Client: Which surface does the binder cover on this target, a DUF4416 family protein from Aquificota?
Target sequence: MKSLLLFALMWKDKENLEKVENHLKKFYGQFLIETAPFELPYSKYYFEEMGYPLFKKFVAVNYLTTHLNLANIKKHCMFIEDKYRNNRNRTVNIDPILVDEEKVLVATKKYRGNRIQIDKDIFVEIELWYHDKEFKSFLWTYLDYKENTEFFKKARKLLKKLKKEGKTS
Starting binder: MFDKLSKEQQDKVLDIMFKLNNLNKFAALYSILEQGSDEVVESLVKDGTISKEDGEFMKKVVKELR

This is the structural model for those sequences.
């Protein structure tokens, strides 16, 4: 079962964002599509650590993987974040996202009752589900995911194209 | 991460891990640190993933994390 790798990139420091993007591109592959940057609404958790204003975007990467790798990709994202900390605080936050034909999954270190543990201190949350030709949200879905369902729909189409190309090659 | 390590050791761990270009190799080295097992270090040295010197450093770090 193949999924397309995406990242939610959130930054205070644009120079460090560019370094993170270059590393992700070298490791995983080129960015196929991305959103324009948007300003993050108030978040006590992120604003206390990283400051404000914070900016965020979603990127889809030319990398097919499976749900089995999500925890290790999250661990890798955390190692990349650690490189660019200022004191103990992140300057870039990297959340790995998997899009398959039916759902959008995000990995996180924060537990909530709707999240499933997939490794030590790593949880997965379904943010969107594909039904009736659209990505639908849940009660718990993050606002930025709800506002970007068309982007995730584009990522789903890219996944389907890449899966067909891999089968015929 | 790995609060038991000195900052110098943490920085070196990060440097070694950042040189990796394959998720399976990253996961293998990460599990050595997380689980305190050095079973795969020699195979990673033999296949050229990490240098012999870096392999010895990782074995030392694993002992400190246990």
């Amino acid at each position: 079962m193949k999924s397309l790798l995406l990242f939610a990139l959130m930054w205070k420091d644009k120079e460090n964002l560019e370094k993170v993007e270059n590393h992700l591109k070298k490791f995983y592959g080129q960015f196929l599509i991305e959103t324009a940057p948007f300003e993050l609404p108030y978040s006590k958790y992120y604003f206390e650590e990283m400051g404000y204003p914070l900016f965020k975007k979603f990127v889809a990467v030319n990398y097919l993987t499976t749900h089995l790798n999500l925890a290790n990709i999250k661990k890798h994202c955390m190692f990349i974040e650690d490189k660019y900390r200022n004191n103990r605080n992140r300057t870039v936050n990297i959340d790995p996202i998997l899009v398959d034909e039916e759902k959008v999954l995000v990995a996180t270190k924060k537990y909530r009752g709707n999240r499933i543990q997939i490794d030590k201190d790593i949880f997965v949350e379904i943010e969107l589900w594909y039904h009736d030709k659209e990505f639908k949200s849940f009660l718990w879905t993050y606002l930025d995911y709800k506002e970007n369902t068309e982007f995730f729909k584009k990522a789903r189409k890219l996944l389907k194209k890449l899966k067909k190309e891999g089968k015929t090659s | 991460m790995f609060d038991k390590l000195s900052k110098e050791q943490q920085d070196k761990v990060l440097d070694i891990m950042f040189k990796l270009n394959n998720l399976n190799k990253f996961a293998a080295l990460y599990s050595i640190l997380e689980q305190g097992s050095d079973e795969v270090v020699e195979s990673l040295v033999k296949d050229g993933t990490i240098s012999k010197e870096d392999g010895e450093f990782m074995k030392k770090v694993v002992k400190e994390l246990r």

Consultant: A mostly helical patch, where the target's exposed F79 lies among H23, N69, N72, I73, K75, H76, I80, D82 and K83. The binder's first two helices cover it. All structures and binding outcomes here are computed, not measured.

Client: In the first trial, are the binder swaps Y30E and L33Y expected to enhance or reduce affinity?

Consultant: Expected to reduce it. Y30 rests against target K75 and F79, while L33 only grazes F79. The variant has no reliable pose, but glutamate plausibly covers that ring poorly. The start remains the parent sequence, the best design so far.

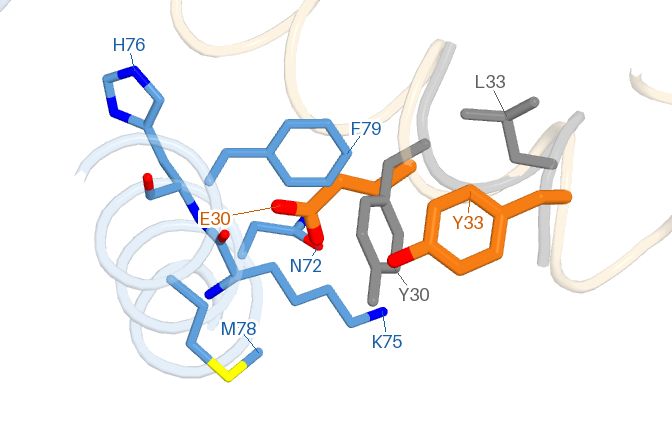
Y30E and L33Y laid onto the parent's pose near target K75 and F79, with old side chains gray, new ones orange and target residues blue. Dashes in these pictures mark polar contacts in a single prediction; the text goes by what most predictions agree on, which may be fewer bonds.

Client: Would the N21V, N22W variant bind less well than the parent sequence?

Consultant: Yes, far less well, by prediction. Both loop asparagines only brush target F27, so lost contacts explain little, and the new placement is uncertain. Asparagine often suits turns, so the loop's shape may suffer.

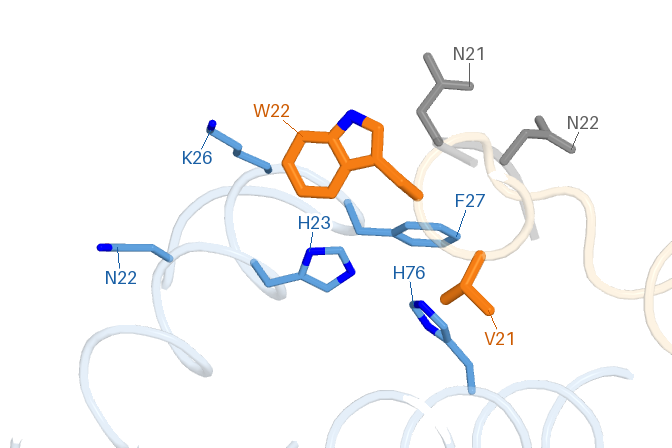
N21V and N22W laid onto the parent's pose near target H23 and F27.

Client: Is the F26W, Y30D variant worse at binding?

Consultant: Yes, it's predicted to be much worse. F26, on helix 2, lies against target K75, H76 and F79. No dependable pose emerges; tryptophan may crowd that space, while aspartate removes the neighboring Y30 ring.

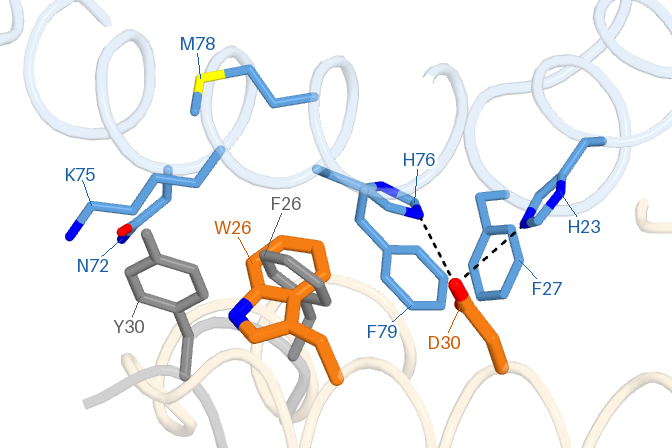
F26W and Y30D near target K75, H76 and F79.

Client: Would L23W with Y30F bind weaker or stronger?

Consultant: Much weaker, most likely, as modelled. L23 nestles against target N69, N72 and I73, where tryptophan may not fit. Y30F removes only a hydroxyl, but without a trustworthy pose or separate swaps, neither can be singled out.

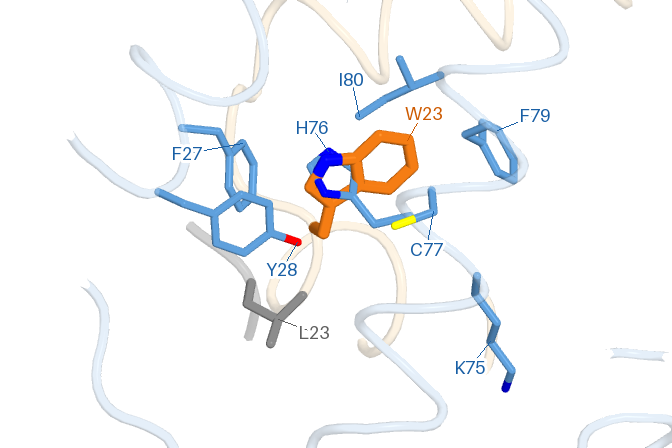
L23W laid onto the parent's pose near target F27, Y28 and H76.

Client: Where does L14E with F18I stand relative to the parent sequence?

Consultant: Behind it in predicted binding. On helix 1, L14 meets target F79 and D82, and F18 spans H23, F79, I80 and K83. The variant's pose is unresolved, but glutamate could repel D82, and isoleucine offers less reach.

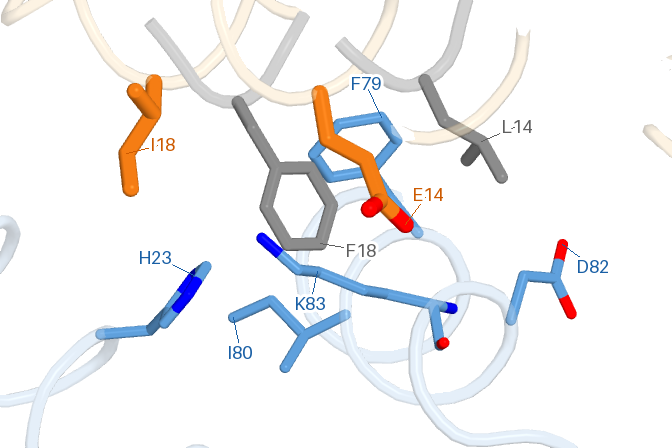
F18I and L14E near target H23, F79, D82 and K83.

Client: Are L14F and M58F expected to enhance or reduce affinity?

Consultant: Expected to enhance it greatly. F14 keeps target F79 and D82 and adds K83, perhaps because a broad ring can lie along lysine's hydrocarbon stem. Binder D3 also gains a salt bridge to target R88. Position 58, on helix 4, makes no lasting target contact either way, though it could help the fold, so credit stays with the pair. This becomes the parent sequence.

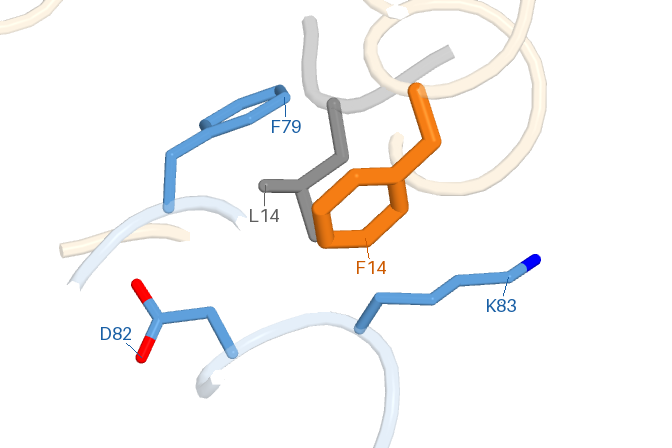
L14F beside target F79, D82 and K83.

Client: Would F2L with Q9E bind less well than this parent?

Consultant: No, it's predicted to bind better. The smaller loop residue L2 only skims target F79, which F2 pressed against, and position 9 on helix 1 makes no stable contact before or after. The contacts don't explain the gain. Both swaps carry forward.

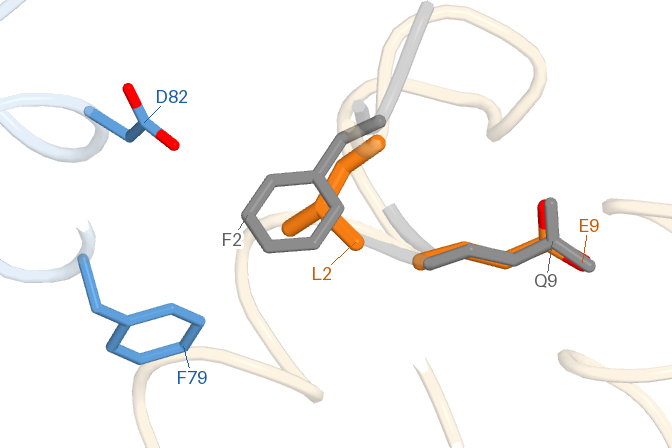
F2L and Q9E with target F79 and D82.

Client: Is the F18Y, E34Q variant worse at binding?

Consultant: Yes, far worse in the prediction. Y18 keeps target H23, F79 and K83 but loses I80, perhaps because its hydroxyl suits that greasy spot poorly. Neutral Q34 merely brushes target K75, where E34 forms a salt bridge. Either loss could matter.

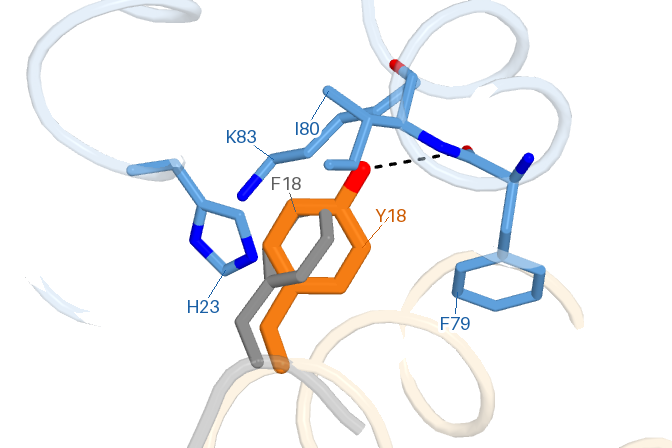
F18Y among target H23, F79, I80 and K83.

Client: Would F14L with N22E bind weaker or stronger?

Consultant: The prediction is much weaker, with no settled pose. The ring against target F79, D82 and K83 goes, and a charge enters the loop near target F27. Undoing L14F may be costly, but the trial doesn't isolate it.

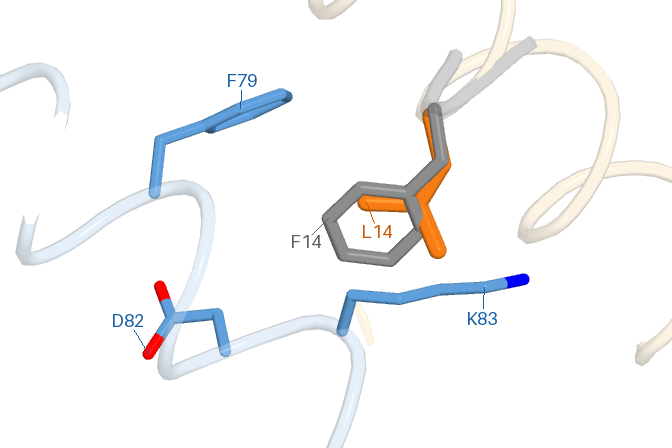
F14L laid onto the parent's pose beside target F79, D82 and K83.

Client: Where does F14L with M17L stand?

Consultant: Far behind the parent sequence, as computed. L14 holds only target F79, losing D82 and K83. L17 touches F79 as M17 does, yet binder V13 and Y30 lose that ring. E34 gains packing against target K75, apparently too little to offset the thinner cover.

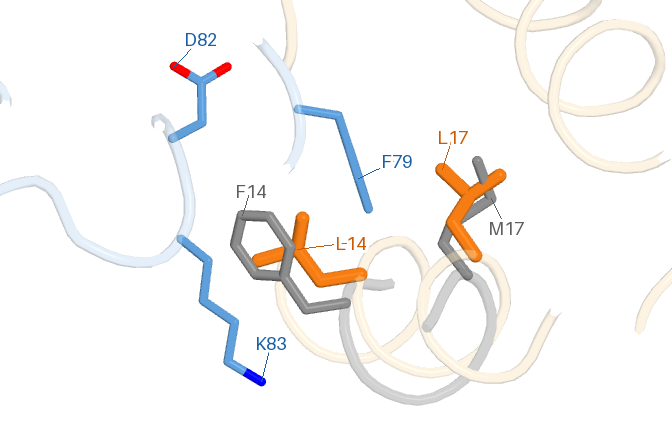
F14L and M17L near target F79, D82 and K83.

Client: Are V13L and Y30L expected to enhance or reduce affinity?

Consultant: Expected to reduce it sharply. V13 and Y30 meet target F79 from different helices, and the variant can't be placed with confidence. Both replacements are hydrophobic, which suggests that shape matters too.

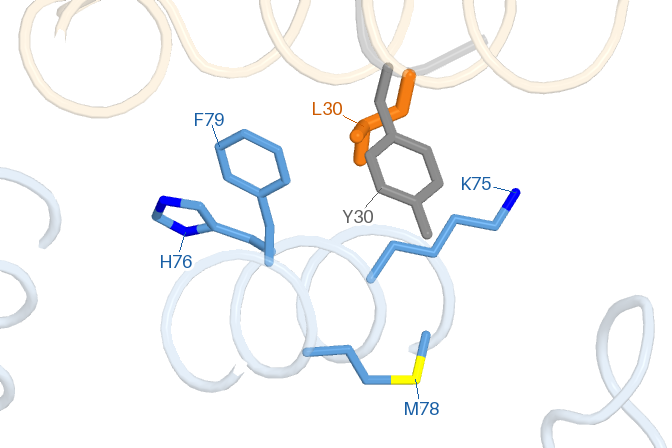
Y30L laid onto the parent's pose near target K75 and F79.

Client: Would F14Y with L23F bind less well?

Consultant: Yes, much less well, the prediction says, and its pose is doubtful. In the parent sequence, L23 fits against target F27, N69, N72 and I73; phenylalanine, like tryptophan, may be too bulky there. Y14 also adds a hydroxyl to the ring near target D82.

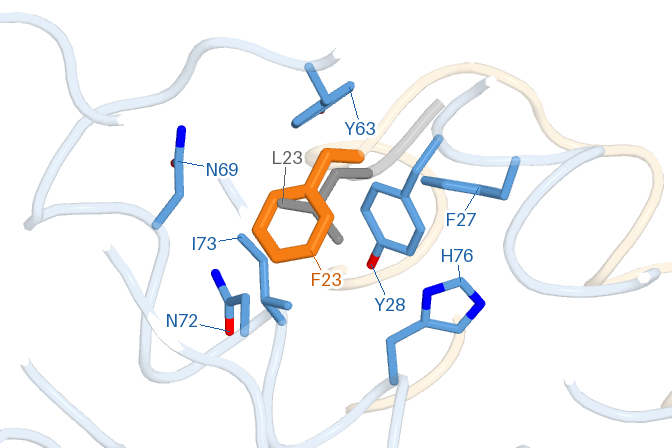
L23F near target F27, N69, N72 and I73.

Client: Is the L2T, F26L variant worse at binding?

Consultant: Yes, it's modelled as far worse. T2 loses its light touch on target F79, and L26 keeps H76 but gives up K75 and F79. The binder shifts, losing V13's contact with F79 and E34's salt bridge. The F26 ring may help set helix 2 in place.

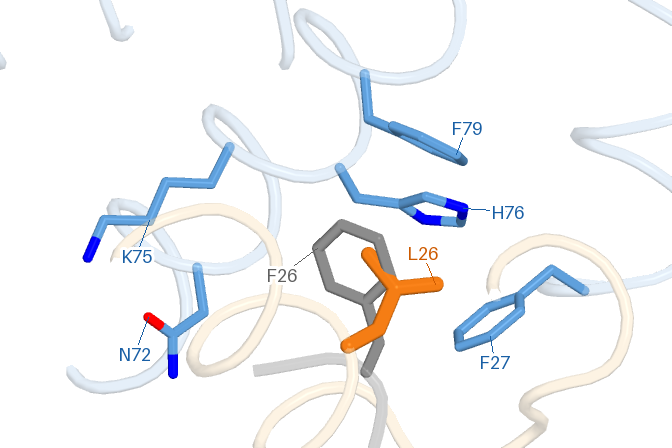
F26L near target K75, H76 and F79.

Client: Would M17I with E34R bind weaker or stronger?

Consultant: Far weaker, most likely, on the computed result. No clear pose results, but arginine puts a positive charge where glutamate pairs with target K75. Branched isoleucine may also fit against target F79 less easily than flexible methionine.

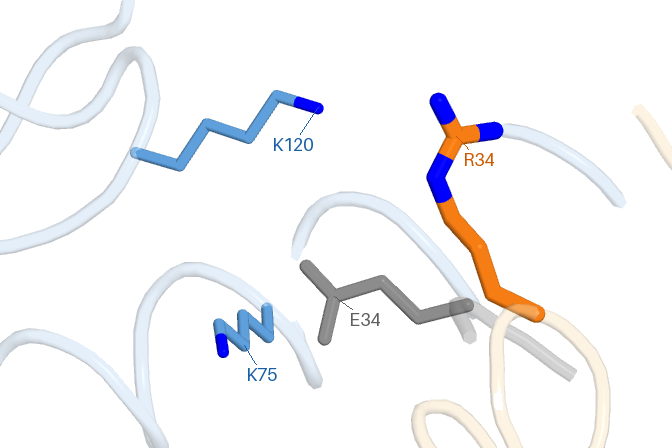
E34R laid onto the parent's pose near target K75 and K120.

Client: Where does F14M with N22E stand?

Consultant: A long way behind in predicted binding, with an unreliable pose. Methionine may not replace a flat ring against target F79, D82 and K83. However, N22E appears in both this and an earlier losing trial, so the loop could be responsible.

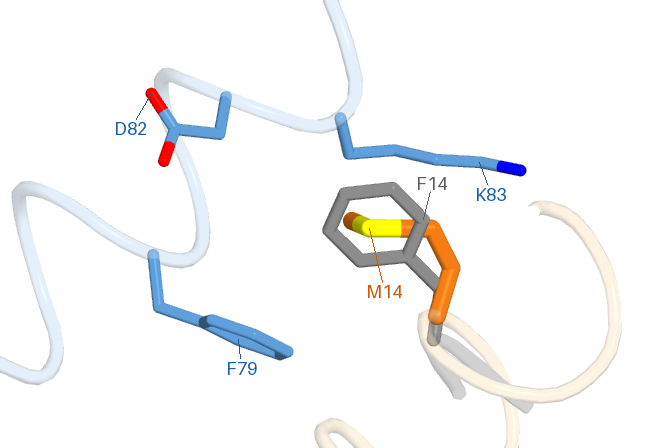
F14M laid onto the parent's pose beside target F79, D82 and K83.

Client: Are F18A and A27E expected to enhance or reduce affinity?

Consultant: Expected to reduce it heavily. Alanine removes the ring bridging target H23, F79, I80 and K83, while glutamate adds bulk and charge where A27 meets target N72. A gap and crowding are both plausible, though the pose is undetermined.

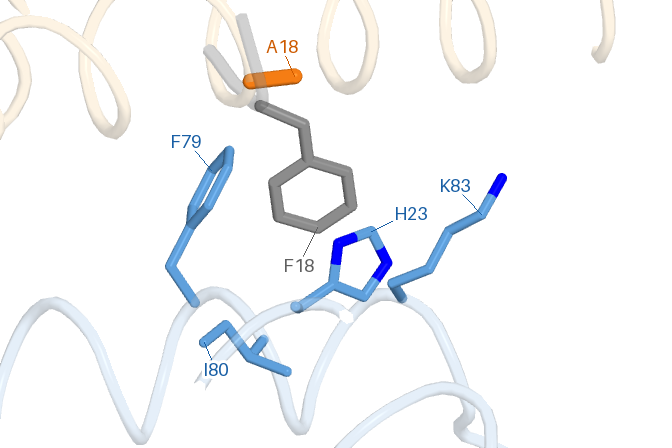
F18A laid onto the parent's pose near target H23, F79, I80 and K83.

Client: Would F14L with F26I bind less well?

Consultant: Yes, far less well, as predicted. L14 loses target F79, as do binder V13 and F18. I26 keeps H76 and F79 but trades K75 for target F27, which binder L23 loses. Binder D15 gains a salt bridge to K83, Y30 reaches M78, and L33 reaches F79. These gains apparently can't replace helix 1's hold on F79.

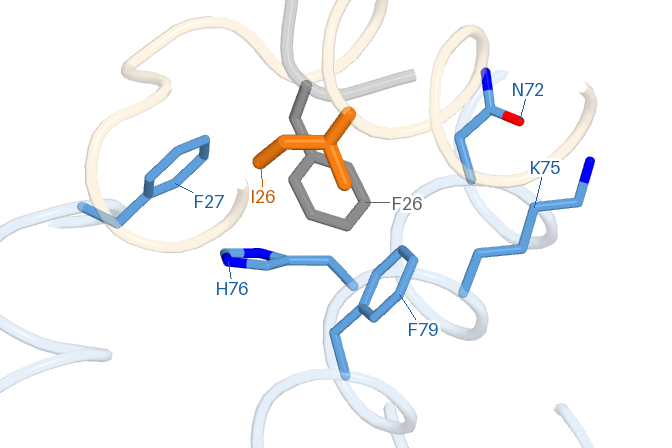
F26I near target F27, K75, H76 and F79.

Client: Is the L44K, E64K variant worse at binding?

Consultant: No, it's predicted to be better. These positions, on helices 3 and 4, have no persistent target contact before or after, so contacts offer no explanation. The added positive charge might affect the binder's own fold. This becomes the parent sequence.

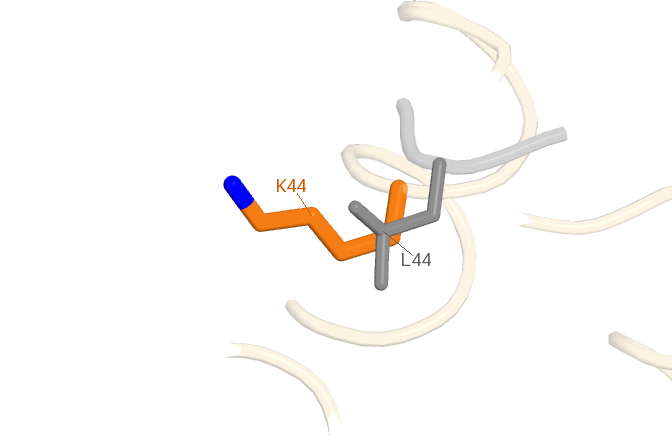
L44K, with no target residue close enough to be drawn.

Client: Would F14V with A27S bind weaker or stronger?

Consultant: Much weaker, most likely, and the predicted pose is uncertain. Valine may be too short to span target F79, D82 and K83, while serine adds a hydroxyl against target N72. Both swaps are dropped.

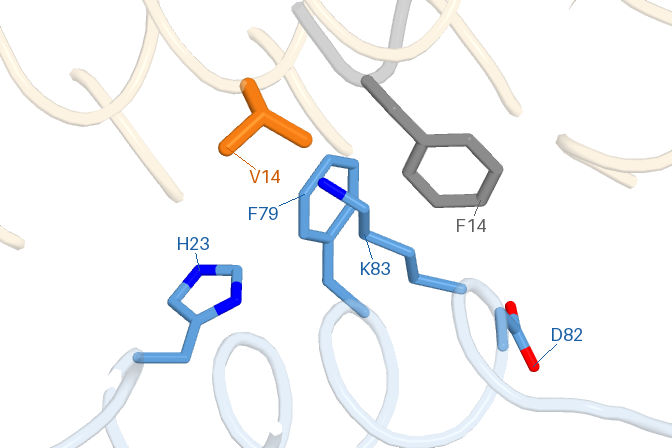
F14V near target F79, D82 and K83.

Client: Which design is best overall?

Consultant: The one carrying F2L, Q9E, L14F, L44K, M58F and E64K. It has a confidently modelled interface and is predicted to bind far better than the start.
Final sequence: MLDKLSKEEQDKVFDIMFKLNNLNKFAALYSILEQGSDEVVESKVKDGTISKEDGEFFKKVVKKLR

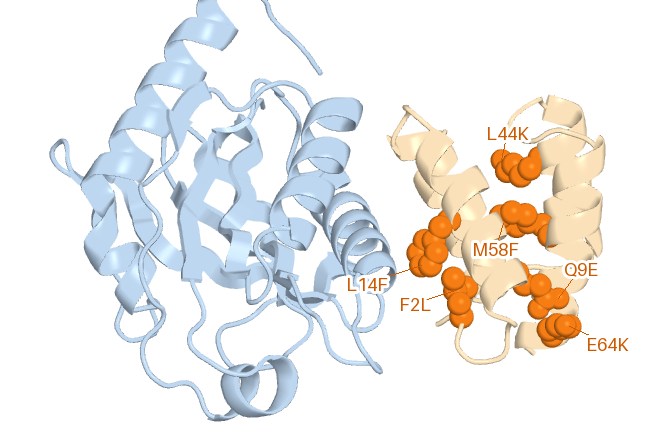
The final complex, with the target pale blue, the binder pale orange and side chains that differ from the start as orange spheres.

Client: What does this target want from a binder?

Consultant: The predictions favor surrounding target F79 with hydrophobic binder side chains: phenylalanine at 14, 18 and 26, backed by V13, M17 and Y30. They favor medium-sized L23 against target F27, N69, N72 and I73, small A27 against N72, and acidic D3 and E34 opposite target R88 and K75.

They disfavor shrinking those rings or making them more polar, enlarging 23 or 27, replacing the loop asparagines, and neutralizing or reversing E34. Because every trial pairs two swaps, each preference at a single position remains an inference.